# Shaping a minibinder for the mimivirus E2 enzyme R521

The target is the UBC core domain of R521, a probable ubiquitin-conjugating enzyme E2 from Acanthamoeba polyphaga mimivirus. The binding site centers on a β-sheet, with an edge available for backbone pairing and a face bearing aromatic and aliphatic side chains, bordered by loops with acidic residues.

Target sequence: AISRELLSHSKNLPVEYGSSIYYRYSPENIRYHEFIITGPEDSPYDSGCFHFRMYNPSAYPNTSPFVSMTTTGHGSVRFNPNLYADGKVCLSILGTWRGQAGESWIPGVSSMLQVMISIQSLVLISEPYFNEPGYESSRGTDKGNKLSTEYNQKVRFNCMKWAM

Starting 80-residue minibinder: MRSLLSQLARLYGFLVIDDRDGVHIIRGSPEEKVEYLLRIARSATERRRELLARAMAILAGDIGGMTVEEAFEEIMRQLR

Folding the sequences together gives this model.
């Protein structure tokens, strides 16, 4: 239902664009899905290809899908507080991240596309440092800005090494 | 004979473009998806074209028996 009204502009889509999502399913098992989100331009993820697997359990859509990230530097890289090095993806919509202002899974309303867009819009962002619980209050302070910049340098290095 | 892009388009694939004007979702027949991808790629910078091709090459995985690098080169040939 993210629908044709957004596509009403499709014949004249922009020449330049930032982040994109590329999606396929597995022909061997239609419950298995793969997608790639490219890093947004104004982020430390810029030009990275971040690959994910998603699985729809038998209770889907009454429960959220399971999502894991594969672009982890063989288990050595945590690209975001919400993206663990073991591949775990923490989001309220997936039920893997608690108590945030983010959306929870709503049976019959929430969708796989919304999960993908949530990663794109809430996780692969310009200042991932502040996604860690308790850190957001330092936004705008000298200390918080310095730590965020240092975090971005690490993410940028790993993006260039493992996602490009 | 089918191109790699056509093969990928048959696997319920779509492209979501998030720009400052909104989110654009590309659906349709495999042929419509390929035509749209080609239009985007041909008006894009070379850096953007390579990124699109890289993303598609990774998703080409078990299609055609190609390595990621072989798929990347084939997709770039189609996009240019």

All structures and binding effects described here are computed, and none has been measured.

At the start, the binder's first strand runs beside target I21 and Y23, while its third helix lies across target Y22, I36, T38 and C49. Each step mutates the reference, meaning the best design so far, and is judged against it. Mutations always refer to binder residues.

## The third helix, the first strand and nearby loops

Predicted binding to the target, given L51→A, probably drops. In the third helix, binder L51 rests against target T38 and S47, whereas alanine reaches only T38. The binder shifts and gains backbone hydrogen bonds along its first strand, but these seem not to repay the loss of leucine's bulk.

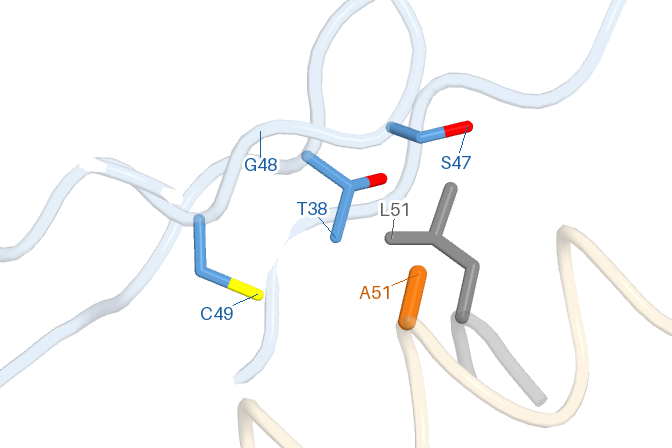
L51→A beside target T38, S47, G48 and C49, with the old side chain in gray, the new one in orange and target residues in blue. Here and below, any dashes link polar atoms that lie close in one sampled model; the description keeps to bonds found in a majority of the models.

G13→P is predicted to be unfavorable for binding. This first-strand glycine only grazes target Y23, and proline contacts both Y23 and Y25. However, the binder moves and its R47 loses a salt bridge to target E41. Proline has a constrained backbone and no amide hydrogen, which may suit a pairing strand poorly.

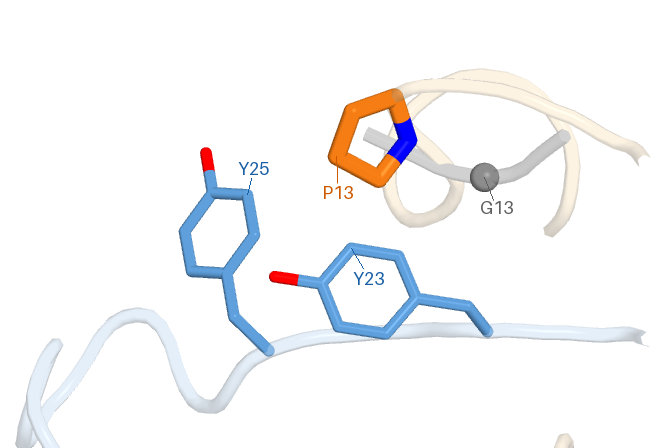
G13→P with target Y23 and Y25.

Against the target, the F14→L + D19→P form is expected to perform worse than the reference. Binder F14 nestles against target Y23, L113 and M116, while leucine keeps just a glancing contact with Y23. In the shifted pose, the loop proline meets target S10, L13, Y17 and S19, where aspartate had no stable partner. This step cannot separate the effects of the two mutations.

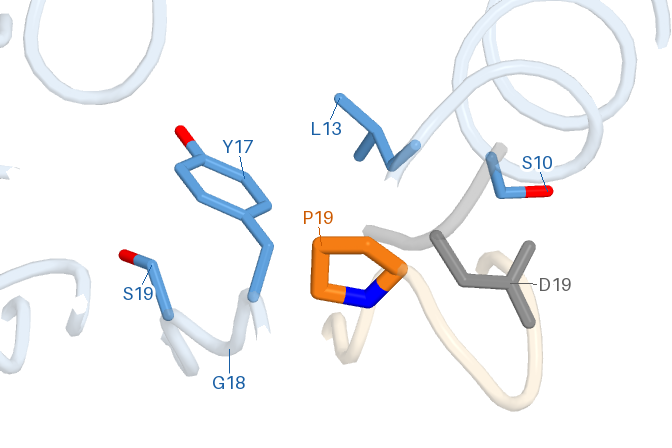
D19→P near target S10, L13, Y17 and S19, with the old binder superimposed on the new pose.

With D62→Q, computed binding drops. The loop aspartate makes no lasting contact, and glutamine merely brushes target R24, P27 and E28. The binder repositions, its R47 losing the salt bridge to target E41 and its R48 leaving target G18. These distant losses may matter more than the local change.

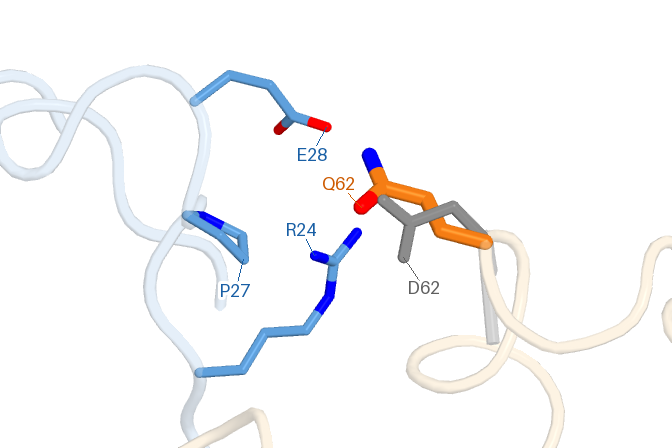
D62→Q with target R24, P27 and E28.

F14→L + G22→N is modelled as favorable for binding and becomes the reference. Binder position 14 trades target Y23, L113 and M116 for R24, and the neighboring binder L15 gains a backbone hydrogen bond with target Y23. Position 22, in the binder's second strand, has no steady partner before or after. A resettled first strand may explain the gain, but F14→L also appeared in a losing pair, so it cannot take the credit alone.

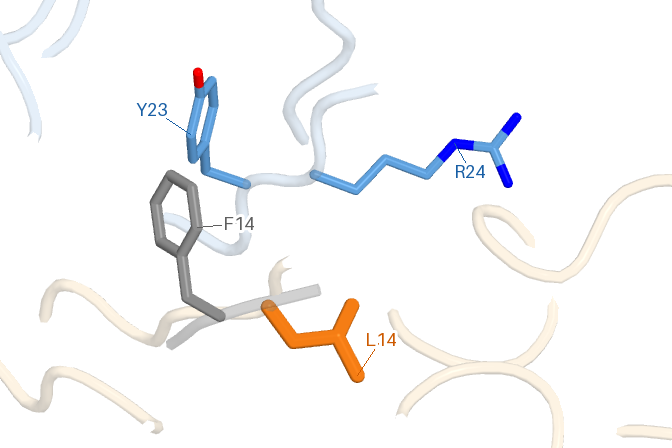
F14→L with target Y23 and R24, the old binder overlaid on the new pose.

## Along the sheet edge

The L14→M + V16→M form is predicted to perform worse than the reference. Binder position 14 moves from target R24 to L6 and Y25, and position 16 from target Y22 to L6, L13 and Y23. Binder M16 also takes over the backbone bond to target Y23 from binder L15. The long, flexible methionines seem to encourage a different strand alignment.

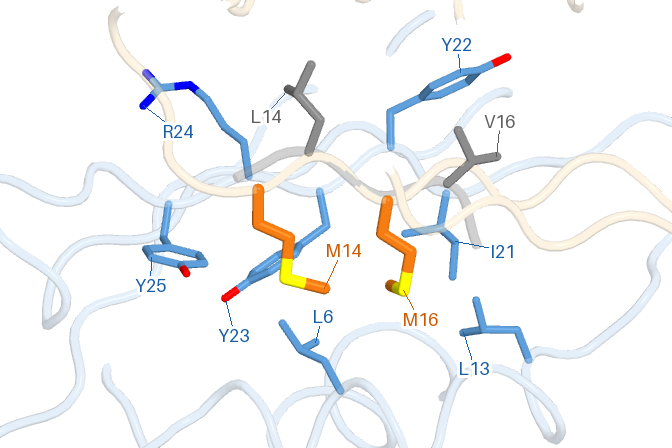
L14→M + V16→M with target L6, L13 and I21 through Y25.

Modelled binding rises with L15→I, which is carried forward. Binder L15 touches target L6 and Y23 and pairs with the Y23 backbone. Isoleucine instead lies against target Y22, in a new pose where binder L11 pairs with target Y25. Branching at the β-carbon generally favors strand conformations, which may help here, though the contacts alone do not explain the gain.

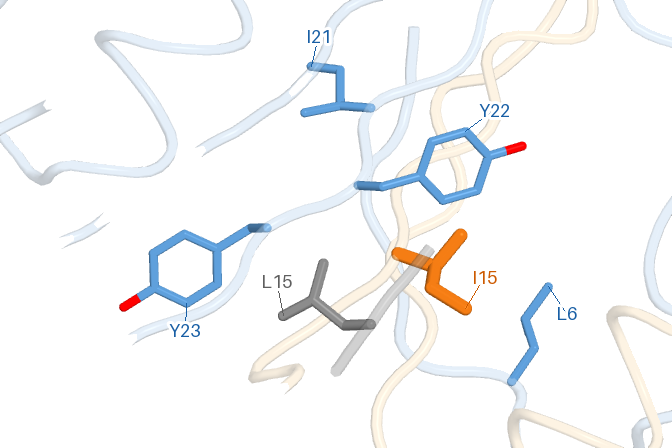
L15→I with target L6, I21, Y22 and Y23.

D19→P, now on its own, is computed to be unfavorable. The loop aspartate contacts target P14 and Y17, and proline contacts Y17 and S19. As the binder shifts, its L11 and G13 lose their backbone pairing with target Y25 and Y23. A stiffer loop plausibly makes the preceding strand harder to align.

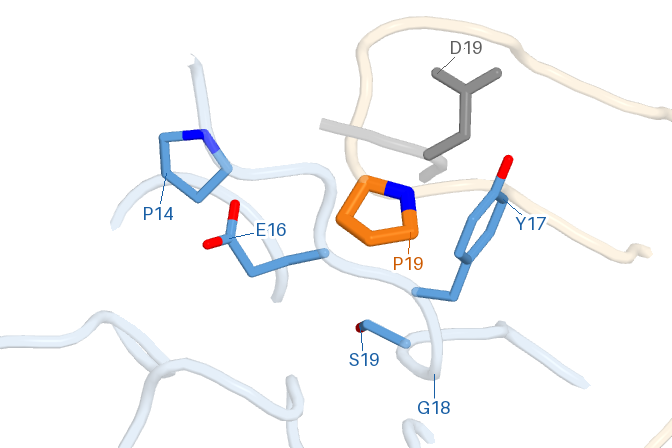
D19→P with target P14 and E16 through S19.

## The helix on the sheet face

Against the target, the R48→V + R54→N form is expected to perform far worse than the reference. Binder R48 forms a salt bridge with target E41 and a hydrogen bond to the Y17 backbone, while binder R54 leans on target C49. The mutant cannot be placed reliably, so its contacts are unknown. Removing long, positive side chains near an acidic loop is a plausible cause, though neither mutation is tested alone.

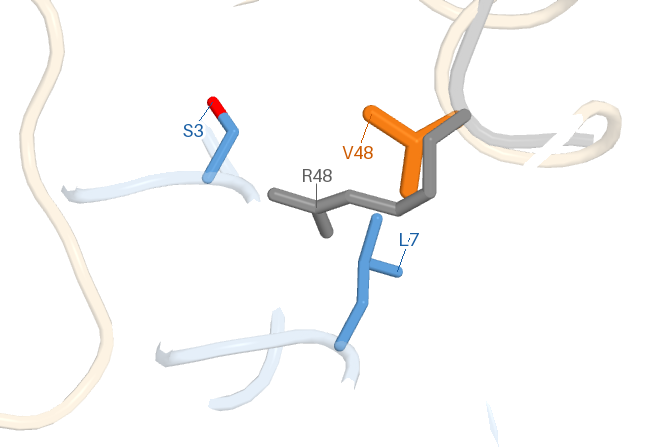
R48→V with target S3 and L7, the old binder superimposed on the new pose.

Given L51→A in the current reference, predicted binding drops. This time alanine keeps target S47 and loses T38. In both backgrounds leucine spans the two residues and alanine cannot, which suggests that this spot needs a nonpolar side chain with some reach.

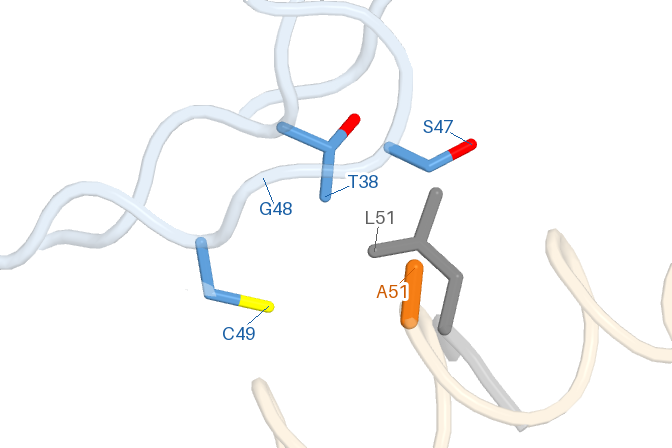
L51→A with target T38, S47, G48 and C49.

A44→Y + L52→F is predicted to be strongly favorable, and both mutations join the reference. Binder A44, in a loop, has no regular contact, but tyrosine hydrogen-bonds to target Y22. Phenylalanine at helix position 52 replaces leucine against that same target ring. The pose also adjusts, bringing binder Y12 onto target R24, Y25 and S26. Giving target Y22 both a polar and an aromatic partner may underlie the large gain, which belongs to the pair.

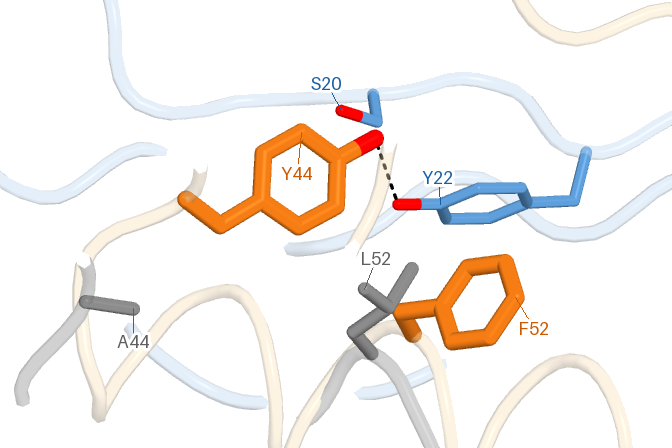
A44→Y + L52→F with target S20 and Y22.

## Where strand, loops and helix meet

The L14→D + M56→F form is modelled to perform worse than the reference. Binder L14 lies along target R24. Aspartate forms no salt bridge with that arginine and moves to target Y25, while helix position 56 contacts target Y22 as either residue. Binder Y12 loses its hold on target R24, Y25 and S26, so a displaced strand may be the cost.

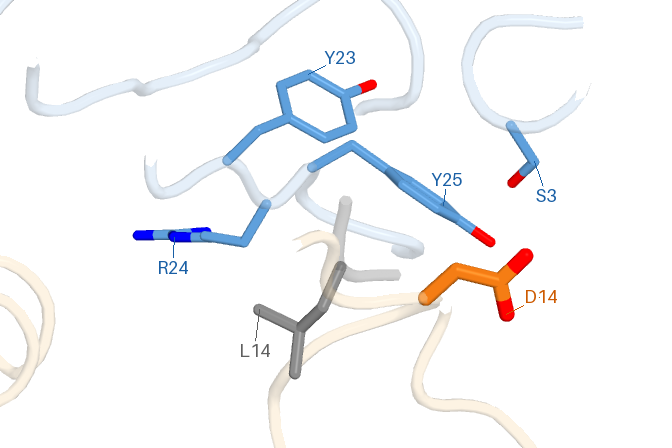
L14→D with target S3, Y23, R24 and Y25.

Computed binding stays level with D19→S, and aspartate is retained. Binder D19 touches target Y17 and hydrogen-bonds to the backbone of target G18 and S19, whereas serine only skims target L7. Those loop contacts appear dispensable, consistent with proline's earlier penalty arising from its backbone constraints.

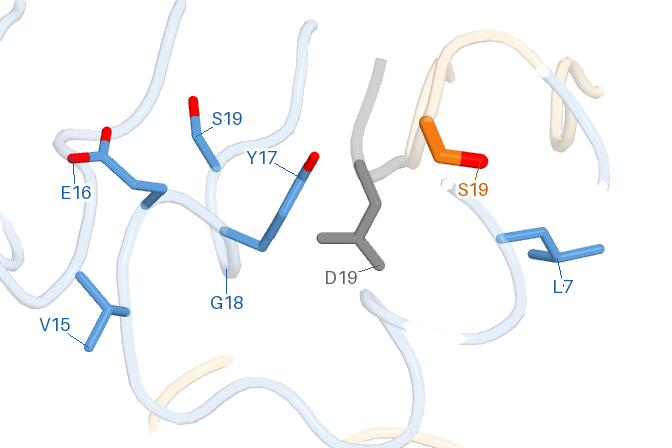
D19→S with target L7 and V15 through S19.

L11→Y + Y44→H is expected to be unfavorable for binding. Position 11, in the binder's first helix, stays at the fringe of target S26 and P27 with either side chain. Histidine at 44 loses the hydrogen bond to target Y22 and finds no stable replacement. Its shorter reach is a likely explanation, although the step does not isolate it.

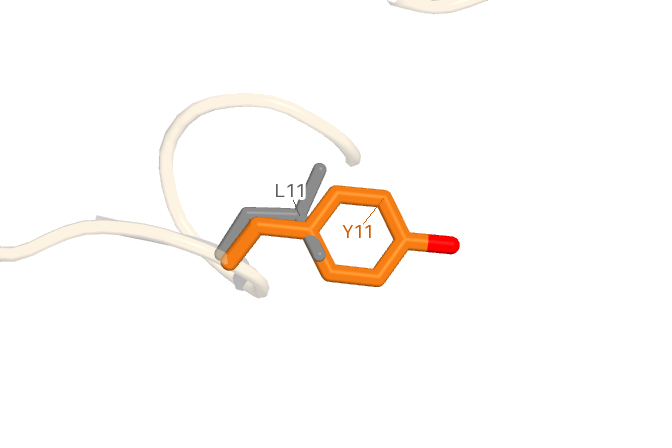
L11→Y, with no target residue near enough to be drawn.

Against the target, the G13→L + F52→Y form is predicted to perform far worse than the reference. Binder G13 pairs with the backbone of target Y25, while leucine touches that residue without the bond, and binder Y12 and L14 also lose contacts. Tyrosine at 52 still meets target Y22. Crowding at the sheet edge, an added hydroxyl in a largely nonpolar contact, or both could be responsible.

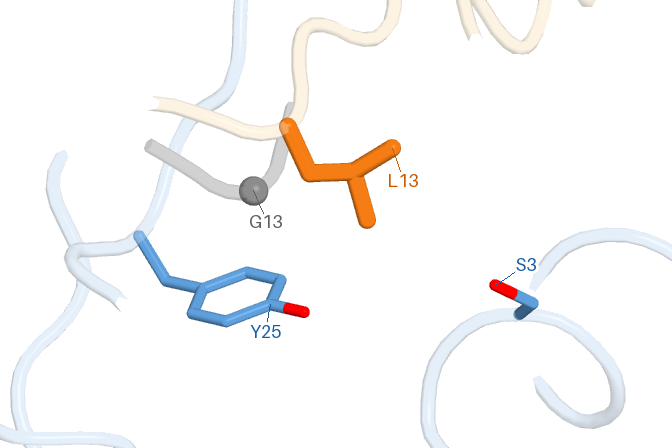
G13→L with target S3 and Y25.

With G13→S + I15→L, modelled binding stays level and the reference is unchanged. Serine preserves the backbone bond to target Y25 and adds contact with it. Leucine at 15, like isoleucine in this pose, pairs with and rests against target Y23. Modest changes seem acceptable when strand pairing survives, and isoleucine's earlier advantage may depend on context.

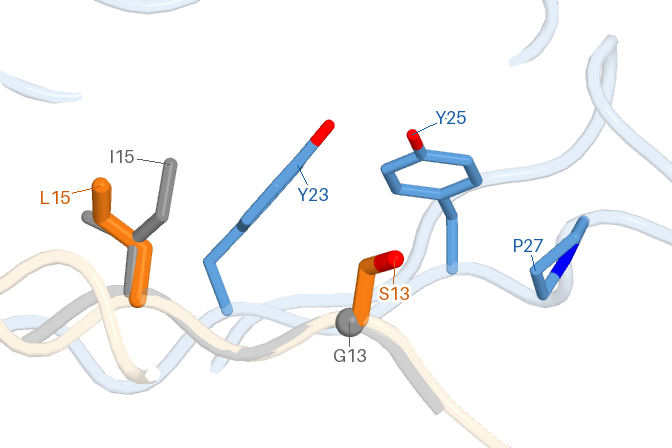
G13→S + I15→L with target Y23, Y25 and P27.

V16→L + I58→F is computed to be unfavorable. Strand position 16 stays on target Y22, but binder Y44 loses its hydrogen bond to that tyrosine. In the helix, binder I58 contacts target I36 and H51, while phenylalanine retains only I36. Both mutations add bulk and remove β-branching where the smaller residues may already fit well.

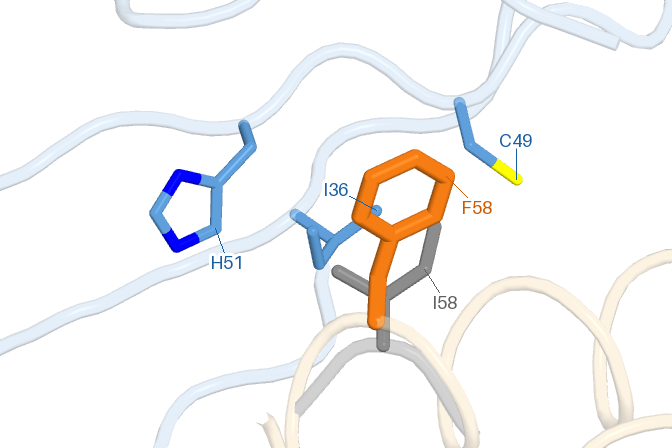
I58→F with target I36, C49 and H51.

## The loop between the binder's strands

The R20→M form is expected to perform on a par with the reference and is not kept. Binder R20 lies against target Y17, and methionine holds that contact while extending to Q120 and S121 on a target helix. Binder D19 and R48 lose interactions with target G18, which may offset the addition.

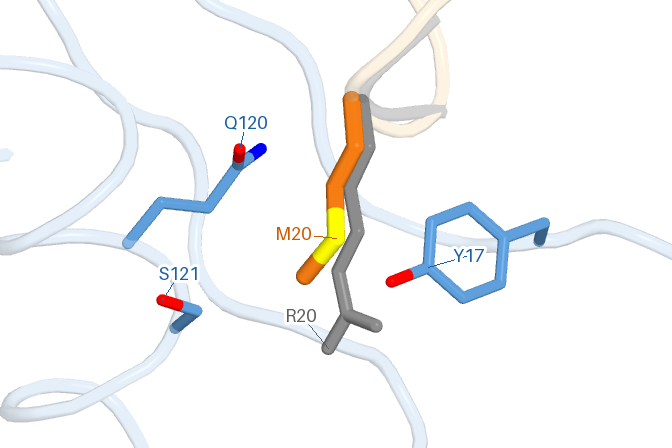
R20→M with target Y17, Q120 and S121.

Given R20→F, predicted binding also stays level, so arginine remains. Phenylalanine likewise adds target Q120 and S121 to the Y17 contact, and binder D19 again loses its bond to target G18. Charged, aliphatic and aromatic residues fare alike here, suggesting that extra contact at this position adds little.

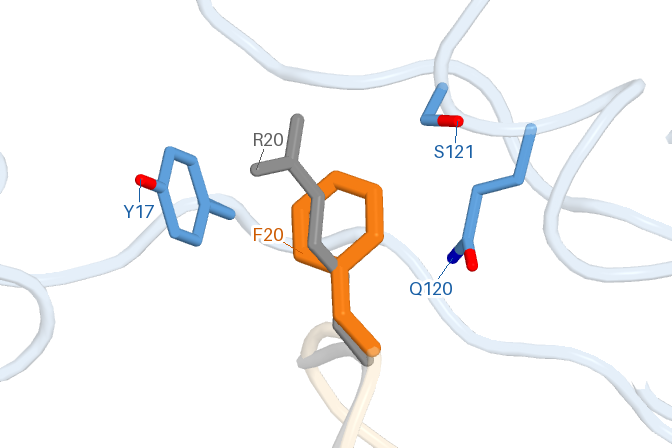
R20→F with target Y17, Q120 and S121.

## The interface as a whole

The best design carries F14→L + L15→I + G22→N + A44→Y + L52→F and is predicted, with a confidently modelled interface, to bind far better than the start.

Its sequence: MRSLLSQLARLYGLIVIDDRDNVHIIRGSPEEKVEYLLRIARSYTERRRELFARAMAILAGDIGGMTVEEAFEEIMRQLR

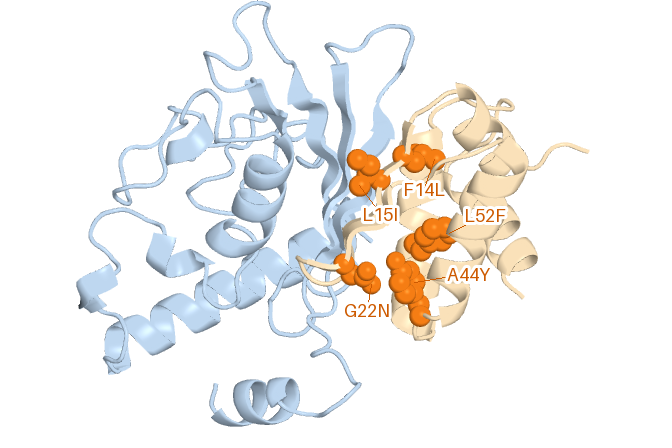
The final complex, with the target in pale blue, the binder in pale orange and side chains that differ from the start as orange spheres.

The predictions favor a binder that extends the target's sheet and covers its face. Along the edge, binder G13, I15 and I17 pair with the backbone of target Y25, Y23 and I21. Binder position 13 suits a small residue, glycine or serine, and positions 14 to 17 suit branched aliphatic ones. On the face, target Y22 is the hub, surrounded by binder V16, F52, A55 and M56 and hydrogen-bonded by binder Y44, so the favored pattern is a nonpolar cradle with a tyrosine at its rim.

Elsewhere on the helix, the models favor leucine at binder position 51 to span target T38 and S47, and aliphatic binder I58 and L59 over target I36. They also favor keeping the arginines: binder R47 for salt bridges with target E41 and D46, and binder R48 and R54 near target S20 and C49. Binder loop positions 19 and 20 allow more variety.

The predictions argue against proline at binder positions 13 or 19, alanine at 51 and glutamine at 62. With less certainty about individual causes, the paired mutations also warn against removing R48 and R54, adding bulk at 13, 16 or 58, placing aspartate or methionine at 14, shortening Y44 or adding a hydroxyl to F52 in the binder.